# Shaping a minibinder to the helical face of a hemerythrin domain

The surface covered by the binder is a largely helical face of a hemerythrin domain-containing protein from Selenomonas, where nonpolar side chains lie among acidic and basic ones. The binder is a helical miniprotein of 82 residues.

Target sequence: MYLELLVDHHTSIHSLLKQLSAFTSASMLAANAEEASRAISRLAGLLTVHLAAEDKFLYPSLARSEDEHIRTTAARFDEEMGHLASAFLSYKDAWMTPTKIRQNPAACLDATKEVLAALQERLGREDAQLYPLLQD

Starting binder sequence: MTPAEREAALRRLRELVVEVSRAVLREIEKADPERMRRLNEEVIVVYELLDDVERRSRNPEEFRERLARAERRARRLARLVQ

Modelled complex:
Amino acid sequence: MYLELLVDHHTSIHSLLKQLSAFTSASMLAANAEEASRAISRLAGLLTVHLAAEDKFLYPSLARSEDEHIRTTAARFDEEMGHLASAFLSYKDAWMTPTKIRQNPAACLDATKEVLAALQERLGREDAQLYPLLQD
Amino acid sequence: MTPAEREAALRRLRELVVEVSRAVLREIEKADPERMRRLNEEVIVVYELLDDVERRSRNPEEFRERLARAERRARRLARLVQ
């Protein structure tokens, strides 16, 4: 069913997060701004696909559960994802071109570290706490 | 159609949809934003059709019709990314 779709998205998202985590300094970001901006654009596209799949299939399915704990947990995750999605959009808009990265690579590094931490934490909670609610 | 034949057909369709969605995911990773959006819309449609086969088929005739529609859409999407 759609759970395999969501899990495959997580695998691909983690791969892109690992790619971005390899830019460990402002000078690396400035020197590799084209590669960094492409990774950010790919992450944005994949996150958009992933969030659309969750909104279409995951949250409606959990909202139909007879178990109030499942409905409440899903509602909290959905609300938190809205905040994360908004923050990521701001990050993407700020850093999606090499020119913007070169103009302030130190700020890009700091923003990238924040986004990586937030996404890694969120995907981990989805795997541990949200997706298991789909089985009987 | 027997219950076993129905389950086998659903399993084959699910496998096709998963295979296609993975091929689309690889293409999305390298596509421009407009192509990413179009491919995402097609993946969503294919999964909606799979869900309809599983949840909305009232009799064997509707099941076969919905199954065939889902298979055709999934194979069309596979061609778009090969």

All structures and outcomes here are model predictions, plausible but unverified by measurement. Each design is built on, and compared with, the best so far, called the template.

## 1. V18R, E48F and R55E

Should V18R, E48F and R55E be adopted, the target is predicted to be held far more weakly. In the template, binder Val18 rests against target Glu4, and binder Glu48 forms a salt bridge with target Lys56, which phenylalanine cannot make. R55E removes a like charge near target Arg64, yet no reliable pose emerges, and no single edit can be blamed.

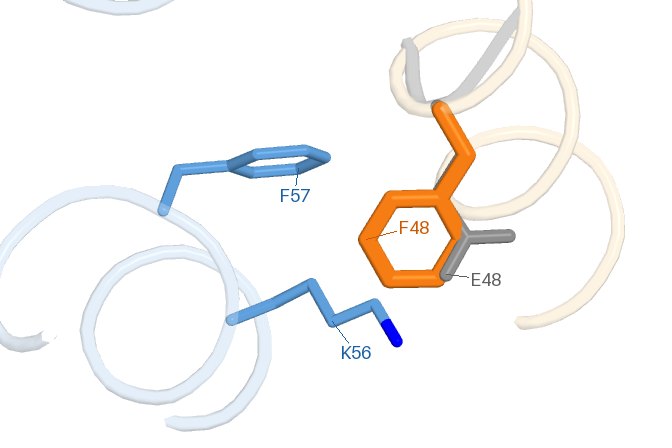
E48F on the template's pose beside target Lys56 and Phe57, with the old side chain gray, the new one orange and target residues blue. The close-ups each come from a single predicted structure, whose polar contacts are dashed; the text follows the consensus of the predictions, so the two can differ.

## 2. R22E

In terms of predicted binding, R22E is a large step backward. Binder Arg22, on the first helix, lies against target Asp8 and forms a salt bridge with it. Glutamate probably turns that attraction into repulsion, and the model cannot place the binder with confidence.

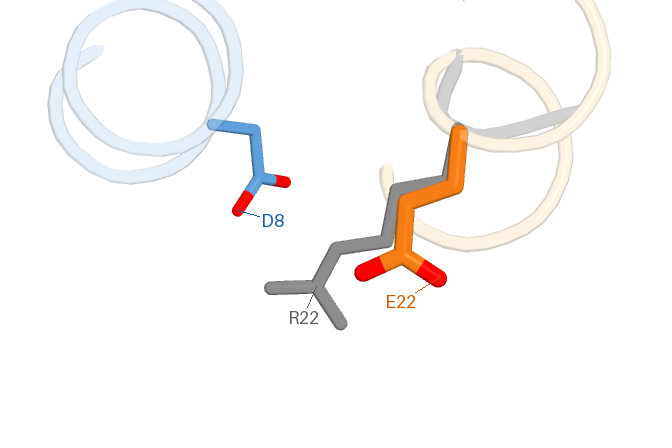
R22E on the template's pose, with target Asp8.

## 3. K30D

K30D renders the modelled binder less sticky toward the target. Binder Lys30 only grazes target Arg42, and aspartate finds no lasting contact despite its complementary charge. The neighboring binder Glu29 also loses its hydrogen bond to target Ser12, so the cost may be indirect.

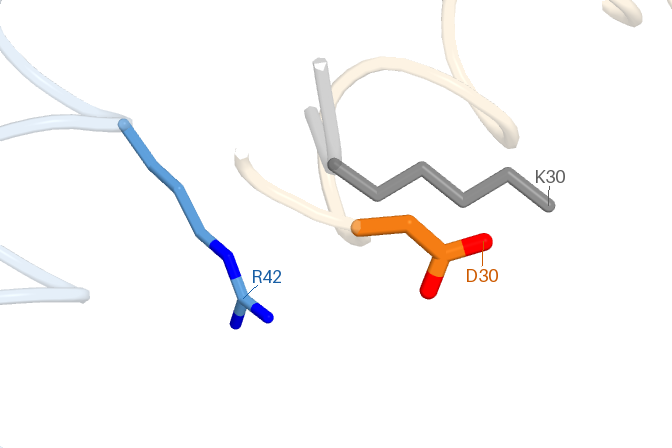
K30D beside target Arg42.

## 4. S21M, N40L and Y47R

In the S21M, N40L and Y47R variant, the binder's computed hold is much weaker. In the template, binder Ser21 brushes target Leu5, binder Asn40 meets target Val49, and binder Tyr47 lies against target Tyr2, Leu5 and Phe57. Arginine plausibly suits that nonpolar patch poorly, but the position of the variant is uncertain and the edits cannot be separated.

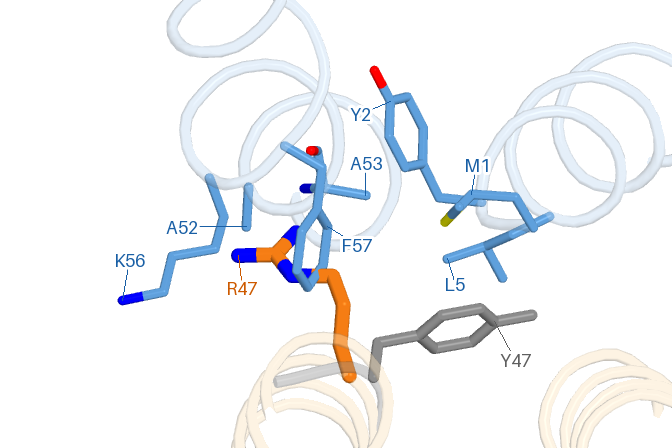
Y47R on the template's pose, with target residues including Tyr2, Leu5 and Phe57.

## 5. R22Q, Y47F and E54L

In silico, R22Q, Y47F and E54L should sharply lower affinity. The binder gives up the charge that pairs with target Asp8, the hydroxyl of its Tyr47, and the glutamate lying against target Met1. No dependable pose results. Loss of the salt bridge is a reasonable suspect, though it is not isolated here.

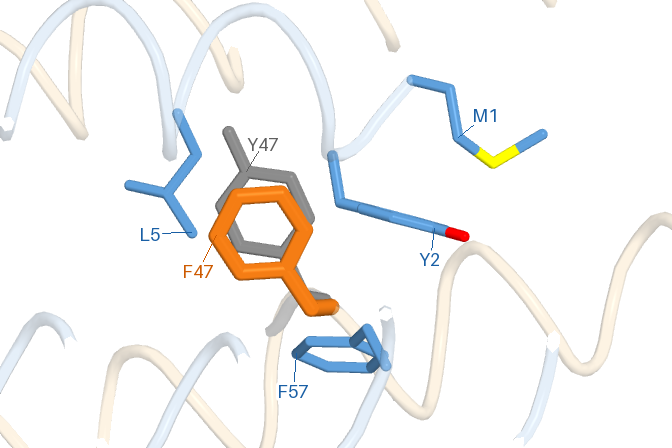
Y47F on the template's pose, with target Met1, Tyr2, Leu5 and Phe57.

## 6. R22V

Under R22V, predicted binding is far worse, and the model settles on no convincing arrangement. Valine is short and uncharged, so it cannot pair with target Asp8. Since it fares badly without adding a negative charge, the arginine itself appears to be needed.

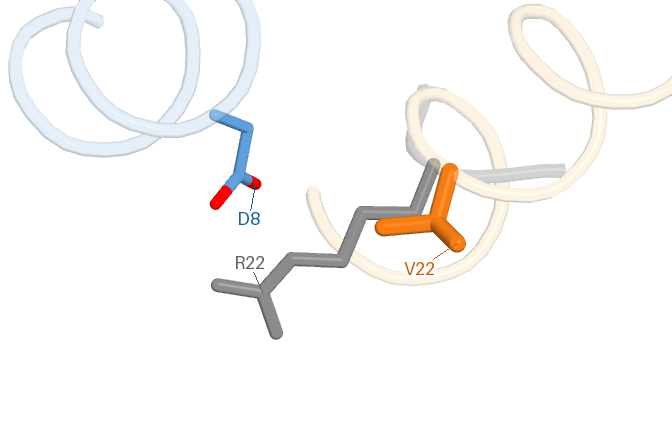
R22V on the template's pose, with target Asp8.

## 7. I28N, N40L and Y47E

Should I28N, N40L and Y47E be adopted, the expected grip is much looser. Binder Ile28 skims target Val49 in the template, and binder Asn40 rests on it. Y47E puts a charge against target Tyr2, Leu5 and Phe57, which may be costly, but without a trustworthy pose the cause remains open.

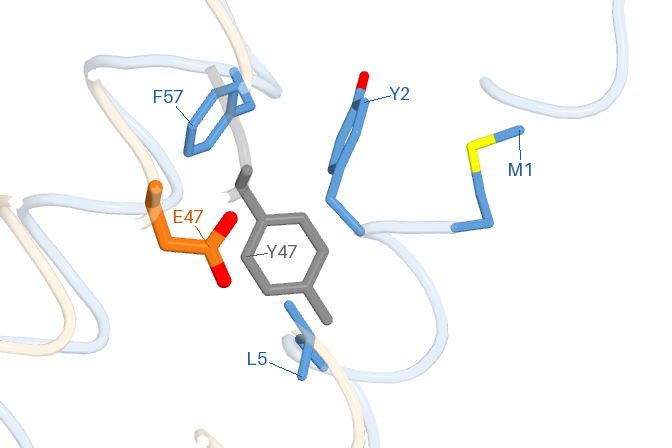
Y47E with target Met1, Tyr2, Leu5 and Phe57.

## 8. I44L

In terms of predicted binding, I44L is a large improvement. Binder Ile44, on the second helix, lies against target Lys56, whereas leucine meets target Val49 as the pose shifts. Binder Arg14 and Val18 now reach target Tyr2, and binder Ser21 settles on target Leu5. Some contacts go, including binder Met36 with target Gly45, but binder Arg22 now bridges both target Glu4 and Asp8.

Leucine branches farther from the backbone than isoleucine, which may allow a closer nonpolar fit. This design becomes the template.

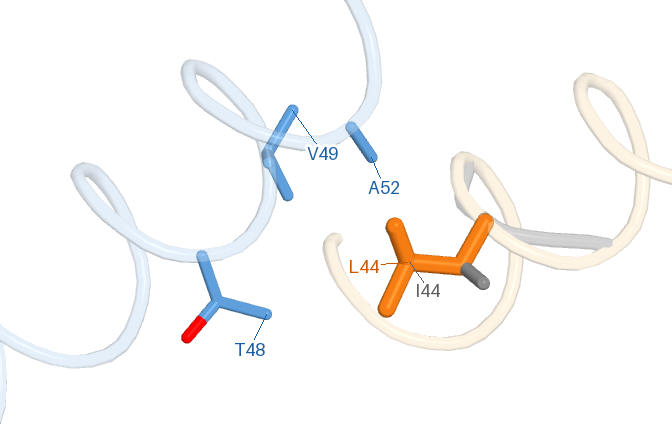
I44L, with the old binder laid onto the new pose, beside target Thr48, Val49 and Ala52.

## 9. R22F, Y47I and R55E

R22F, Y47I and R55E render the modelled binder far less sticky. The pose moves, and binder Phe22 lies among target Tyr2, Leu5, Leu6 and Ala53, without the two salt bridges. Binder residue 47 leaves target Ala52, Ala53 and Phe57 for Lys56, while binder residue 55 loses its faint contact with target Pro60. The new nonpolar packing apparently cannot offset these combined losses.

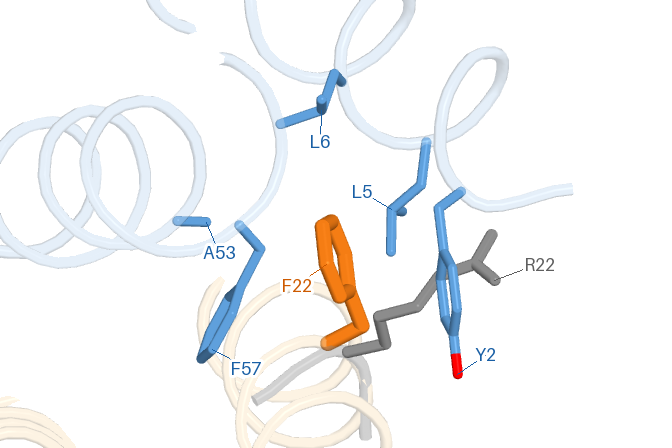
R22F, with the old binder laid onto the new pose, near target Tyr2, Leu5, Leu6, Ala53 and Phe57.

## 10. L67V

In the L67V variant, the computed hold is essentially unchanged. This position is on the binder's third helix, where neither leucine nor valine makes sustained contact with the target. The edit is not kept.

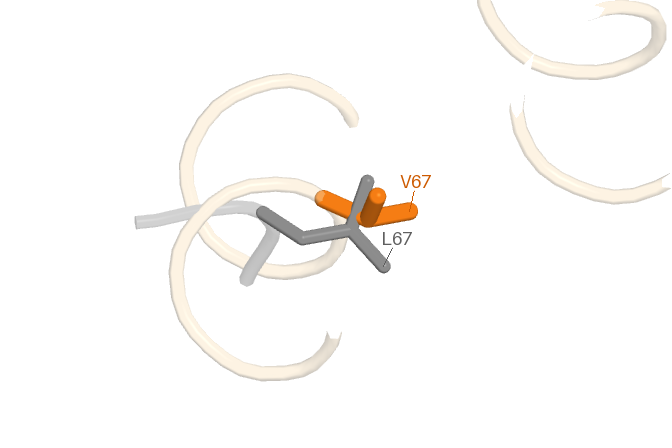
L67V, with no target residue near enough to draw.

## 11. I28V

In silico, I28V should raise affinity. Binder residue 28 hydrogen-bonds to target Arg42 through its backbone both before and after the edit, and elsewhere binder Arg14 gains contact with target Met1. The contacts do not clearly explain why removing one methyl group helps. The edit is carried into the template.

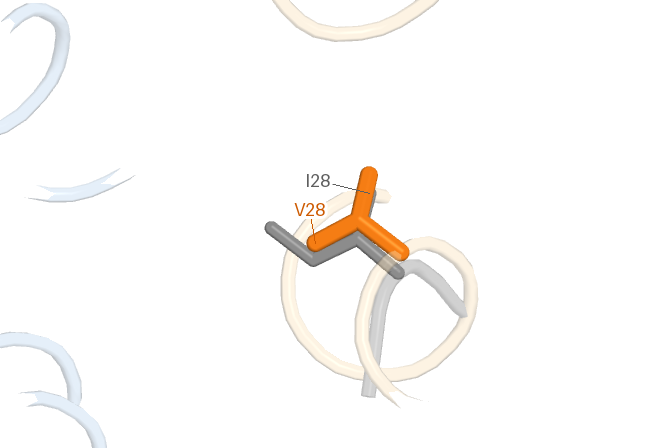
I28V, with no target residue near enough to draw.

## 12. V18Y, N40M and Y47W

Under V18Y, N40M and Y47W, predicted binding is far worse. Binder Tyr18 hydrogen-bonds to the backbone of target Met1 but leaves target Tyr2, and binder Met40 adds target Leu46 to its contact with Val49. Binder Trp47 keeps target Phe57 but trades Val49, Ala52 and Ala53 for Met1, Tyr2 and Leu5. Binder Arg14, Glu15 and Leu50 each lose a contact, suggesting that the three larger side chains together disturb the fit.

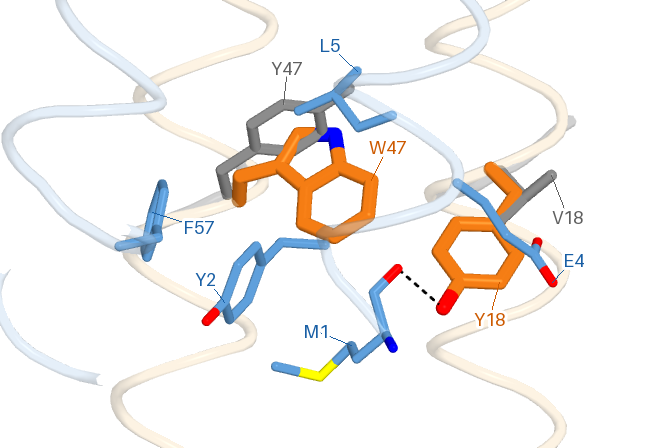
Y47W and V18Y, with the old binder laid onto the new pose, beside target Met1, Tyr2, Glu4, Leu5 and Phe57.

## 13. L25H

Should L25H be adopted, the target is predicted to be held about as tightly. Histidine keeps the leucine's contacts with target Asp8 and His9, reaches target Leu46, and hydrogen-bonds to target Ser12 and the Asp8 backbone. However, binder Arg14 loses target Met1 and Tyr2, and binder Glu15 loses target Met1, while binder Arg14 and Val18 gain target Phe57. Gains and losses seem to cancel, and the template stands.

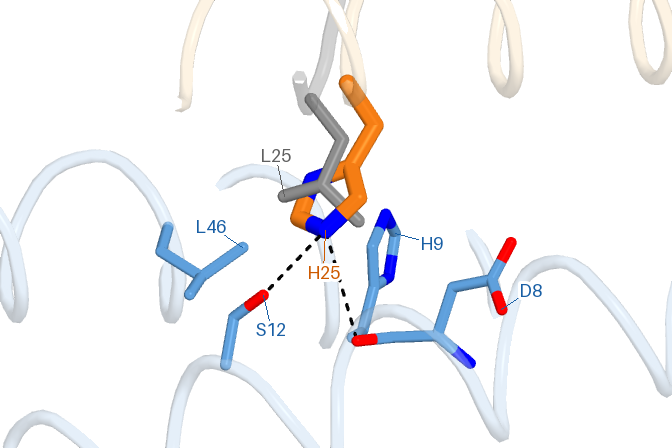
L25H among target Asp8, His9, Ser12 and Leu46.

## 14. R14Q, M36E and Y47F

In terms of computed binding, R14Q, M36E and Y47F together are an improvement. Binder Gln14 preserves the contacts with target Met1 and Tyr2, and binder Phe47 those with target Val49, Ala52, Ala53 and Phe57. Where binder Met36 merely rests on target Arg42, glutamate adds salt bridges to target Arg38 and Arg42. That pairing is an attractive explanation, although no variant tests it alone. All three edits enter the template.

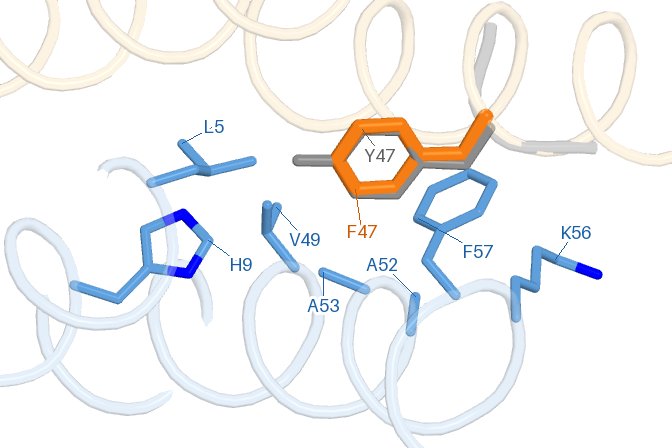
Y47F with target residues including Val49, Ala52, Ala53 and Phe57.

## 15. E15M

E15M renders the modelled binder neither appreciably more nor less sticky. Both side chains lie against target Met1, suggesting that this contact does not depend on charge. The template retains glutamate.

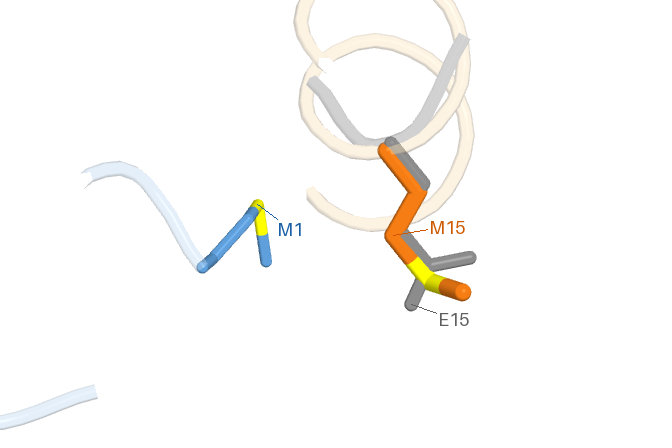
E15M beside target Met1.

## 16. S21A

In the S21A variant, the expected hold is about the same. Alanine touches target Leu5 as serine does, so the hydroxyl seems dispensable. Serine stays in the template.

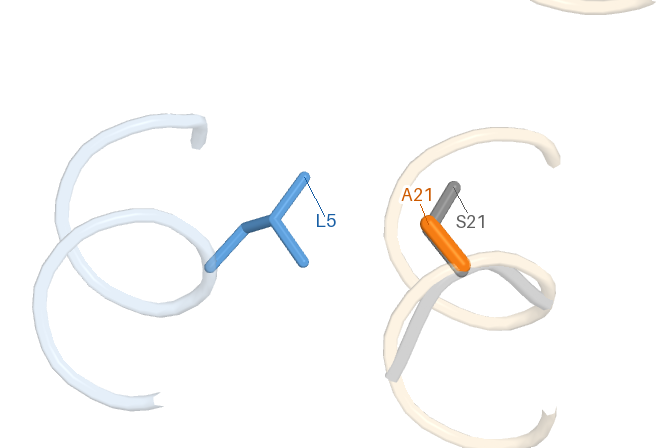
S21A beside target Leu5.

## 17. V28L

In silico, V28L should scarcely alter affinity, and it is not retained. The backbone hydrogen bond to target Arg42 persists, while binder Glu36 loses its salt bridge to that residue at no evident cost. Leucine is as large as the original isoleucine, so size alone is unlikely to explain the earlier gain from valine.

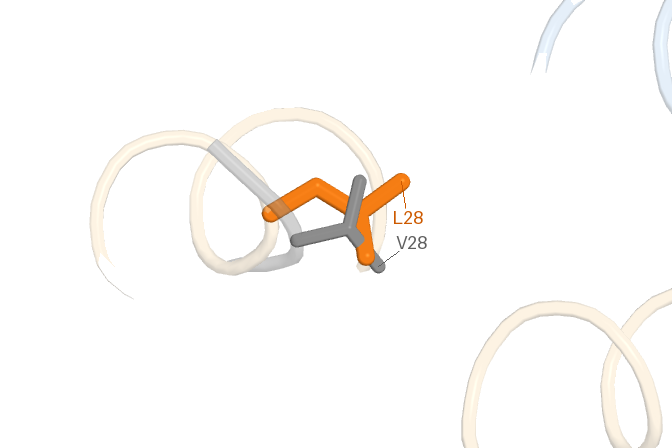
V28L, with no target residue near enough to draw.

## What the target asks of a binder

The best design is design 14, which carries R14Q, I28V, M36E, I44L and Y47F. It is predicted to bind far better than the starting binder, through a confidently modelled interface.

Final binder sequence: MTPAEREAALRRLQELVVEVSRAVLREVEKADPERERRLNEEVLVVFELLDDVERRSRNPEEFRERLARAERRARRLARLVQ

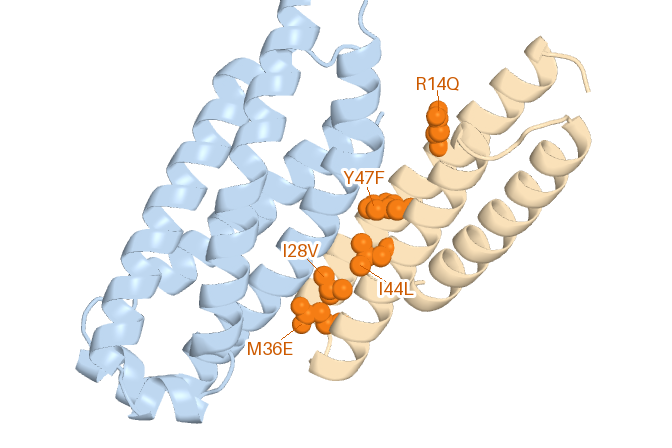
The final complex, with the target pale blue, the binder pale orange and side chains that differ from the start as orange spheres.

The predictions favor a nonpolar center on the binder's second helix. Leucine at position 44, the largest gain from a single edit, meets target Thr48 and Val49, while phenylalanine at 47 covers target Val49, Ala52, Ala53 and Phe57. Tyrosine makes the same contacts there. Charged residues, isoleucine and tryptophan at 47 appear only in poorly scoring combinations, which argues for caution without proving fault.

Around that center, the predictions favor complementary charges. Binder Arg22 pairs with target Glu4 and Asp8, and every design replacing it fares far worse. Binder Glu36 faces target Arg38 and Arg42, and binder Glu48 and Asp51 face target Lys56, although their individual contributions are untested.

On the first helix, the favored arrangement keeps binder Gln14 and Val18 against target Met1 and Tyr2, and binder Glu29 bonded to target Ser12. Valine is preferred to isoleucine at binder position 28, with leucine comparable, and positions 15, 21, 25 and 67 tolerate the substitutions tried. The predictions advise against removing binder Arg22, placing aspartate at binder position 30, or enlarging several interface side chains at once.